Substitutions in an antibody Fv directed at ErpA

The site on ErpA, a putative iron-sulfur cluster insertion protein from Cupriavidus metallidurans, poses a mixed chemical problem. Its strands carry aromatic side chains among polar ones, beside acidic residues and a glycine-rich loop, so a binder must cover nonpolar surface without stranding charges or backbone groups away from water.

Target sequence: MNAVAEAPATEDVPAPFVFTDSAADKVKQLIEEEGNAELKLRVFVQGGGCSGFQYGFTFDEDVNEDDTTMVKNGVTLLIDSMSYQYLVGAEIDYKEDINGAQFVIKNPNASTTCGCGSSFSV

Starting Fv: VH: QITLKESGPTLVKPTQTLTLTCTFSGFSSRSEFNQASWIRQPPGKALEWLASINVLDDKYNNPSLKSRLTVTKDTSKNQVVLTMTNMDPVDTATYYCARANFKGASFGVMDVWGQGTLVTVSS VL: DIQMTQSPSSLSTSVGDRVTITCRASQGIDNFLAWYQQKPGKAPKLLIYAASTLQSGVASRFSGSGSGTDFTFTISSLQPEDVATYFCQQYYSYPWTFGQGTKLEIK

Co-folded model of the target and the binder:
């Protein structure tokens, strides 16, 4: 009989990253405007920016074997394997108020965020 | 062969609003497109980045011109539109649209440019 | 804003010569630097990005080097078709900024 060593309690692994309902709905609208239902949102991180790293976004028809994926409200979000470590646990939200509308990224991996909101450090 | 082409007026009077359209064609996948930018070049002078817009409709404007610039996109027509208010003779320049393809993490680099359109601002 | 300063402003040399153009950033930009070629009446053409990476389809006589604040662009053996103005550009942070250009002519 197997002597199963008791594994340490599995810590709750944070979701790779999170779409709010507001963000997913807005991305869904943008994809519908493109007229291609196969489009997915790719989020990635590039070096540079005032704090050392920058967020990037593109629409992609393809899913790579090493992508991390999430589906919310019928929208697929992709993170490439190289960017994953910088984005684990991050939240992508879409906020509207009387001053405007924008996507907001809350990244627990960021130690600083540039005033423009598009770059961060770890 | 993605191709970008600028269109709009070539002569504008001072104080008028300039509207330029960049039309994209010839791409085979949306992943060939990430961020569109507008750049201008006064005759004999350096290039000046004006504005950019990404697939999420995030907009970035040069702070020196921020209140004068609006960039929008019309995805059904594969177009990006620049609006620049209160034109002045110093704004006479060739206006280019360009894109970044960052499937290799290079989205600040403009790897495809339109042919440019000269806009002259004079009374 | 990050200022980009090129040297020299103009250069006249002979076919076959080695050409060197420098670009200095007002602050560190790591390797987020691109070089463009612009022929009269034409749009810029990307030659080099990431300071030293040659864009696909660009001749191997073009090269770049440097990091931080000091960057060099080299044409190993000048050809007649290389007559143009050359610009550097930083893409480290917004606003993206360009050098003032170096006009290259053949004697």
């Amino acid at each position: 009989m197997n002597a199963v060593a008791e594994a340490p309690a599995t810590e709750d692994v944070p979701a790779p990253f999170v779409f709010t309902d507001s963000a997913a709905d807005k991305v869904k609208q943008l994809i519908e405007e493109e007229g291609n239902a196969e489009l997915k949102l790719r989020v990635f991180v590039q070096g540079g920016g005032c704090s050392g790293f920058q967020y990037g976004f593109t629409f992609d028809e393809d899913v790579n074997e090493d992508d991390t994926t999430m589906v919310k409200n019928g929208v697929t979000l992709l993170i490439d394997s190289m960017s994953y470590q910088y984005l684990v646990g991050a939240e992508i939200d879409y906020k509207e108020d009387i001053n405007g509308a924008q996507f907001v990224i809350k990244n627990p991996n960021a130690s600083t965020t540039c005033g423009c909101g598009s770059s961060f450090s770890v | 062969q993605i191709t970008l082409k600028e269109s709009g007026p070539t002569l504008v009077k001072p104080t008028q609003t300039l509207t330029l359209t960049c039309t994209f064609s010839g791409f085979s996948s949306r992943s060939e497109f990430n961020q569109a930018s507008w750049i201008r070049q006064p005759p004999g002078k350096a290039l000046e980045w004006l504005a950019s817009i990404n697939v999420l409709d995030d907009k970035y404007n040069n702070p020196s011109l921020k209140s004068r610039l609006t960039v929008t996109k019309d995805t059904s027509k594969n177009q990006v539109v620049l609006t620049m208010t209160n034109m002045d003779p110093v704004d006479t320049a060739t206006y280019y649209c360009a894109r970044a393809n960052f499937k290799g993490a290079s989205f600040g680099v403009m790897d495809v440019w339109g042919q440019g359109t000269l806009v002259t601002v004079s009374s | 804003d990050i200022q980009m300063t090129q040297s020299p402003s103009s250069l006249s040399t002979s076919v076959g010569d080695r050409v060197t153009i420098t670009c200095r950033a007002s602050q560190g930009i790591d390797n987020f630097l691109a070089w463009y070629q612009q022929k009269p009446g034409k749009a810029p053409k990307l030659l080099i990005y990431a300071a030293s990476t040659l864009q696909s389809g660009v001749a191997s006589r073009f090269s770049g080097s440097g990091s931080g604040t000091d960057f060099t662009f080299t044409i190993s053996s000048l050809q007649p078709e290389d007559v143009a103005t050359y610009f550097c550009q930083q893409y480290y942070s917004y606003p993206w900024t360009f050098g003032q250009g170096t006009k290259l002519e053949i004697k």

All structures and binding changes described here were computed by a predictive model, and none was measured. Binder residues carry H: (heavy chain) or L: (light chain), target residues have no prefix, and numbering is sequential along each chain. Each round modified the baseline, the best design up to that point.

In the starting model, H:V55 and H:L56 of CDR-H2 lay against the patch around F57, while H:F102 and H:F107 of CDR-H3 met F44. H:R30 and H:K103 formed salt bridges with E34 and D60, respectively, and the light chain covered G47 to G49.

In round 1, H:A105N/L:F32T left predicted binding about as it was. H:N105 reached Q46 more fully than alanine had, whereas L:T32 only grazed G47 and G48, which the phenyl ring had covered. Gain and loss may have cancelled, and the baseline was retained.

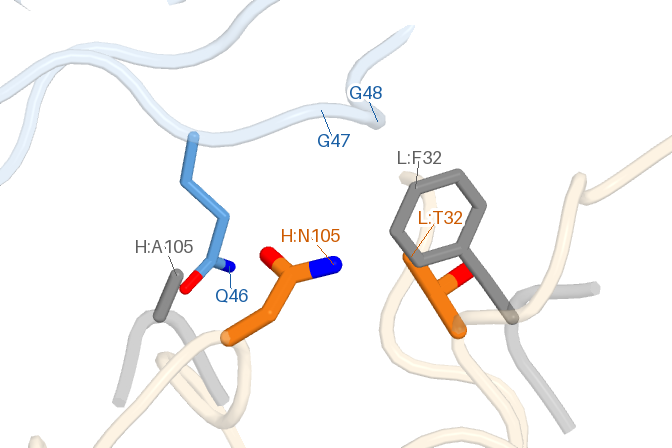
L:F32T and H:A105N near Q46, G47 and G48, with old side chains gray, new ones orange and target residues blue. Each close-up shows one of several predicted models, with close polar atoms joined by dashes; the description keeps to bonds found in a majority of the models.

Round 2 introduced H:D58I/H:F102Y, which was predicted to enhance engagement and became the baseline. H:D58 had only brushed F57 and F103, whereas isoleucine rested against F57. H:Y102 kept F44 and T58 but relinquished F57. Replacing a carboxylate with hydrocarbon beside aromatic rings plausibly helped, although neither substitution was tested alone.

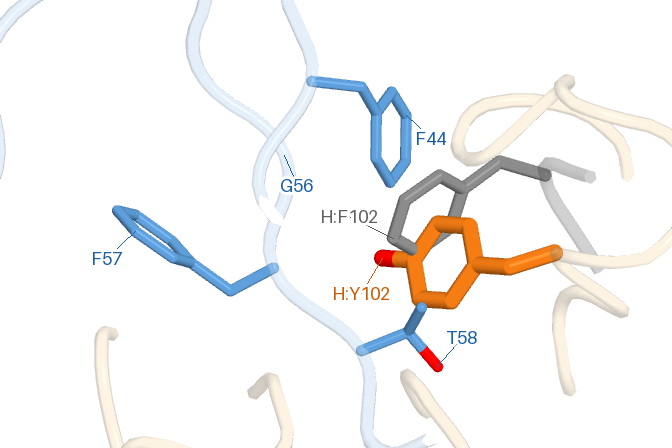
H:F102Y with F44, G56, F57 and T58.

In round 3, H:V55M/H:Y102L was expected to lower affinity and was not kept. Methionine retained valine's contacts with T58 and F59 but lost F57, and H:L102 no longer held F44 or T58. The pose shifted and the H:R30 salt bridge to E34 broke. Poorer coverage of the aromatic surface may explain the decline.

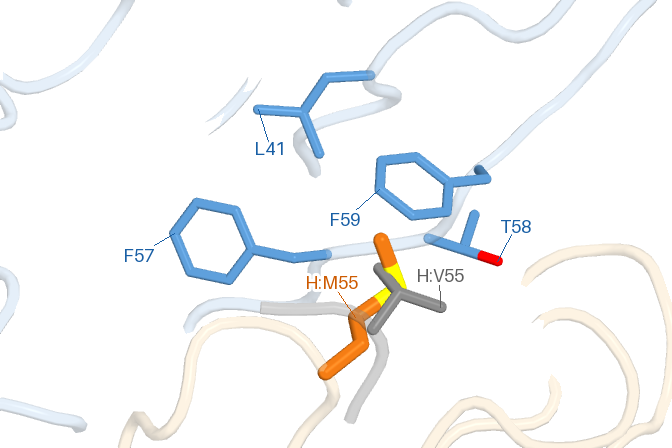
H:V55M with L41, F57, T58 and F59.

After H:G108L/L:F32Y in round 4, computed affinity was essentially unchanged, and the baseline stood. Where glycine had made no lasting contact, H:L108 met F44 and formed a backbone hydrogen bond to Q46. L:Y32 added a hydrogen bond to the G47 backbone. However, H:F107 withdrew from F44 and Q46, and H:Y102 from T58, perhaps offsetting these gains.

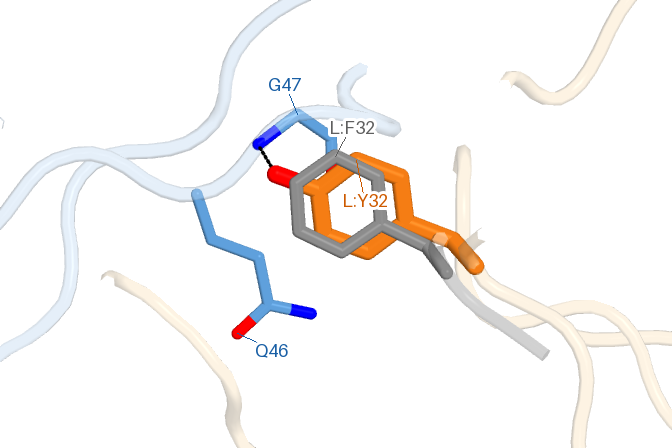
L:F32Y beside Q46 and G47.

The round 5 variant, H:R30N/H:Y102K/L:Y92N, came out about even in predicted affinity and was set aside. H:N30 replaced the E34 salt bridge with a hydrogen bond to that residue's backbone. H:K102 lost F44 and T58, while L:N92 lost G48 and G49 but kept its backbone bond to Q54. New contacts from H:S31 to N36, L39 and E61 may have compensated.

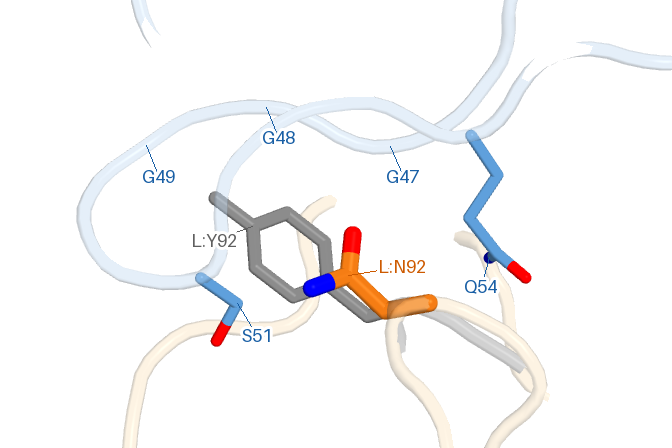
L:Y92N near G47 to G49, S51 and Q54.

In round 6, H:R30S/H:N34G/H:F107R weakened predicted binding and was discarded. H:S30 exchanged the E34 salt bridge for hydrogen bonding, and H:G34 lost the bond to T58. H:R107 still touched F44 and paired with D80, but left Q46, Q54 and G56 and approached the positive R42. That repulsion may have contributed, as may a shifted pose that separated H:V55 from F57.

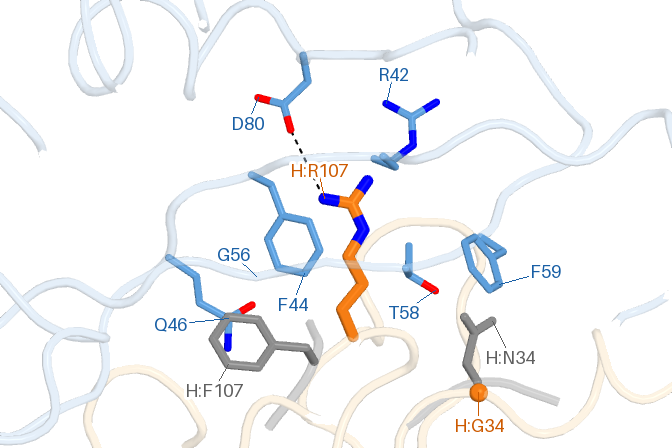
H:F107R and H:N34G with R42, F44, T58 and D80.

With H:N34Y/L:Y94M in round 7, engagement was predicted to be roughly preserved, so the baseline remained. The bulkier H:Y34 gave up T58 for E34 and F59, and L:M94 turned a glancing approach to Q54 into close contact and a backbone hydrogen bond. The pose moved and the H:R30 salt bridge disappeared, suggesting an exchange of comparable interactions.

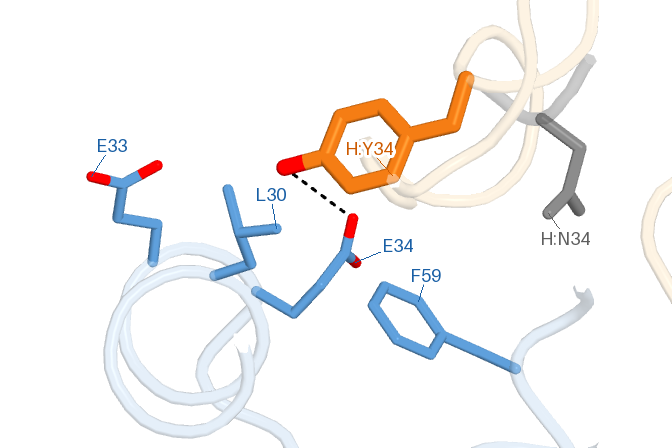
H:N34Y near L30, E33, E34 and F59, with the old binder laid onto the new pose.

In round 8, H:L56Y/H:I58L was expected to lower affinity sharply and was rejected. H:L56 had nestled among L41, F57, F59 and F103, with H:I58 also against F57. The variant could not be placed reliably, so its contacts are unknown. Tyrosine may have been too large or polar for that hydrophobic cluster, but altered branching in H:L58 could also have mattered.

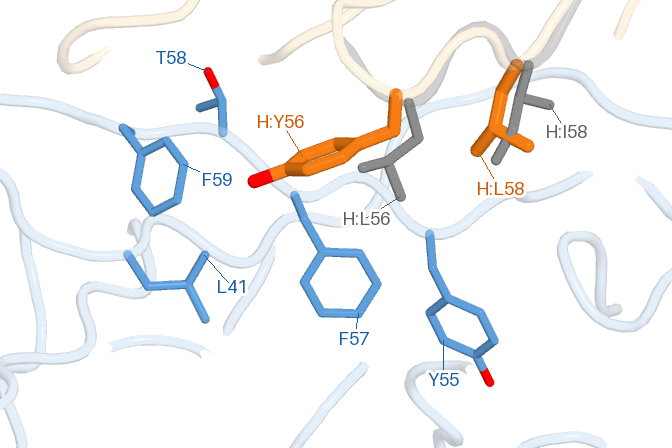
H:L56Y and H:I58L near L41, Y55, F57 and F59, with the old binder laid onto the new pose.

Computed affinity after H:N54D/H:G108L in round 9 was improved, and both substitutions were carried forward. H:D54, like asparagine, merely skirted F57. H:L108 again supplied the F44 contact and Q46 backbone bond that glycine lacked, while H:F107 receded. Elsewhere, H:S106 bonded to S83 and L:Y94 met Q54. Leucine suits an aromatic neighbor, but it had brought no net gain in round 4, so the accompanying substitutions apparently mattered.

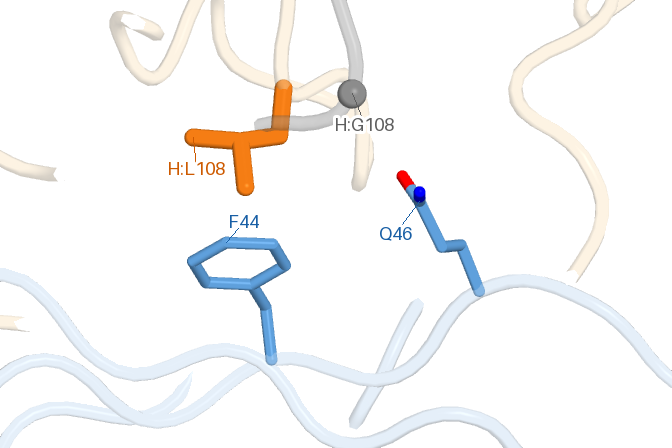
H:G108L beside F44 and Q46, with the old binder laid onto the new pose.

The round 10 variant, H:R30K/H:D57V/H:S106I, finished about level in modelled affinity and was not adopted. H:K30 stayed against E34, adding a bond to its backbone and contact with N36. H:V57 remained as marginal to L30 as aspartate had been. H:I106 replaced hydrogen bonds to S83 and the V45 backbone with nonpolar contact at V45, seemingly an even trade.

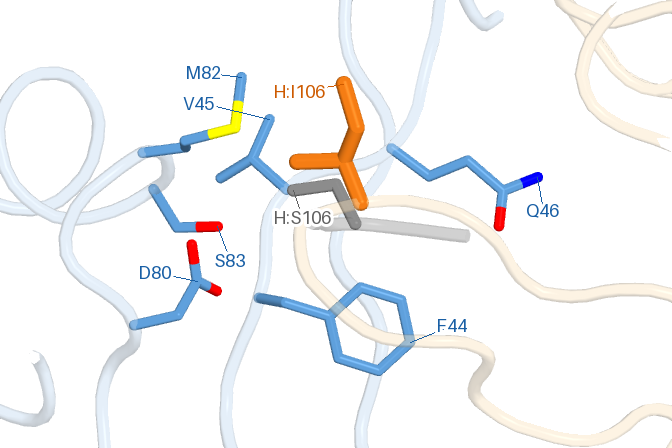
H:S106I near V45, D80, M82 and S83.

In round 11, H:L108I/L:Y91T weakened predicted binding, and the baseline was kept. H:I108 still met F44 but lost the backbone bond to Q46, whereas L:T91 preserved its own. L:F32 also slipped from Q46, and L:Y92 from G48. Branching close to the main chain may have disturbed this region, though either substitution could have been responsible.

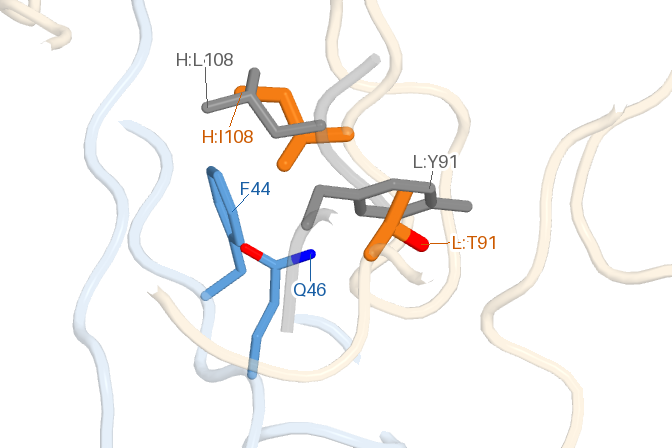
H:L108I and L:Y91T with F44 and Q46.

Round 12 brought H:R30S/H:K59N/H:F107G, which was predicted to enhance engagement and became the baseline. H:S30 hydrogen-bonded to N36 where arginine had leaned on E34. Neither H:K59 nor H:N59 made persistent contact, and H:G107, like the phenylalanine by then, scarcely reached Q46. Shedding underused bulk may have helped, but the contacts do not clearly explain the gain.

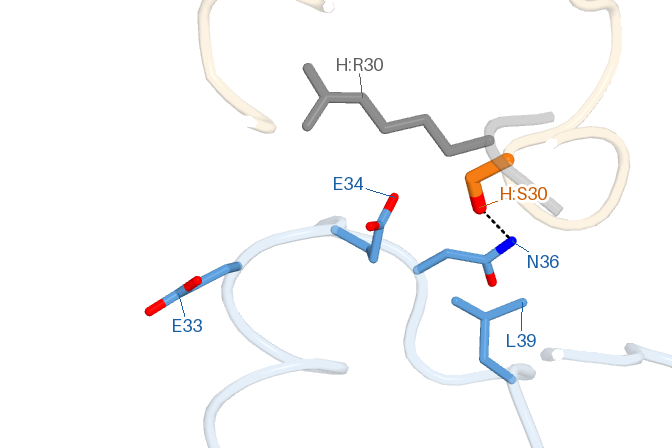
H:R30S near E33, E34, N36 and L39.

In round 13, H:S29N/H:S30N/H:S31R was expected to leave affinity much the same and was not retained. H:N29 kept the bond to E61 and added N36, H:N30 moved from N36 to E34, and H:R31 stayed against E61 while forming a salt bridge with D62. These polar interactions may have repaid only the cost of displacing water.

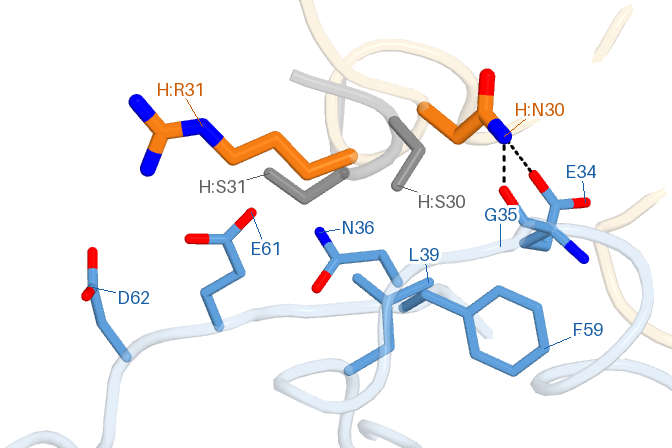
H:S31R and H:S30N with E34, N36, E61 and D62.

After H:D57M/H:Y102F/L:Y92V in round 14, predicted affinity was effectively unchanged, as was the baseline. Methionine settled against L30, which aspartate had hardly reached, and L:V92 kept G47 while exchanging G48 for S51. H:F102 matched tyrosine's contacts with R42, F44 and T58, suggesting that the hydroxyl contributed little.

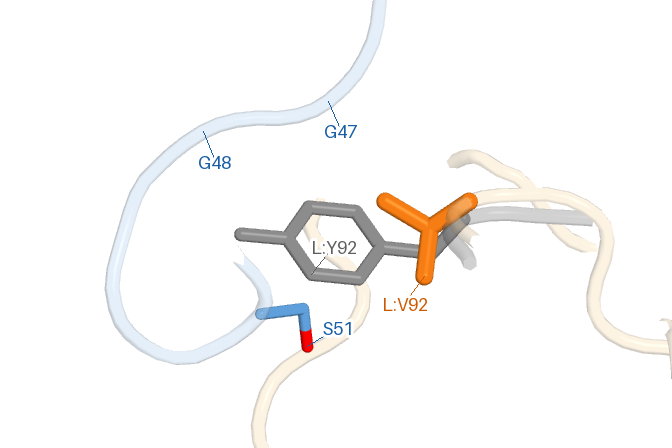
L:Y92V beside G47, G48 and S51.

The best design overall came from round 12 and carried H:R30S/H:N54D/H:D58I/H:K59N/H:F102Y/H:F107G/H:G108L with an unaltered light chain. It was predicted to bind far better than the start, and its interface was modelled with confidence.

Final Fv: VH: QITLKESGPTLVKPTQTLTLTCTFSGFSSSSEFNQASWIRQPPGKALEWLASIDVLDINYNNPSLKSRLTVTKDTSKNQVVLTMTNMDPVDTATYYCARANYKGASGLVMDVWGQGTLVTVSS VL: DIQMTQSPSSLSTSVGDRVTITCRASQGIDNFLAWYQQKPGKAPKLLIYAASTLQSGVASRFSGSGSGTDFTFTISSLQPEDVATYFCQQYYSYPWTFGQGTKLEIK

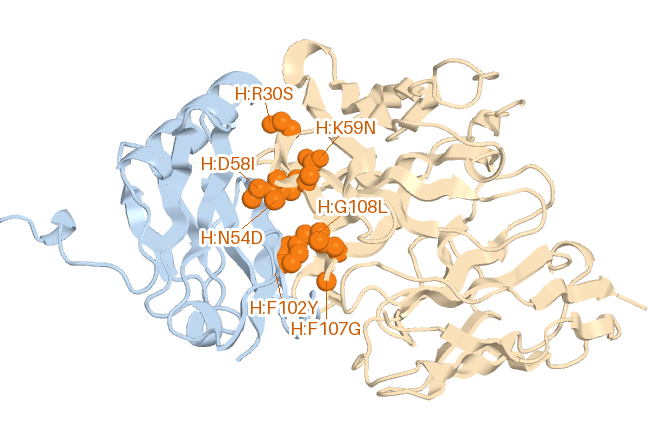
The final complex, with the target pale blue, the binder pale orange and side chains differing from the start as orange spheres.

Because substitutions were made in groups, preferences at single positions remain inferences. The predictions favored an aliphatic core of H:V55, H:L56 and H:I58 against F57 and its neighbors. At F44 they favored H:L108 alongside an aromatic residue such as H:Y102, although lysine there was tolerated in one combination. Backbone hydrogen bonds from H:L108 and L:Y91 held Q46, and H:N34 bonded to T58. Small polar residues from H:S29 to H:S31 sufficed at the acidic rim, where extra salt bridges offered no evident benefit, and H:G107 sufficed once H:L108 was present. The predictions disfavored combinations that put a positive charge beside R42, pulled H:V55 off F57, loosened the hold on Q46 or, above all, disturbed the H:L56 and H:I58 pair.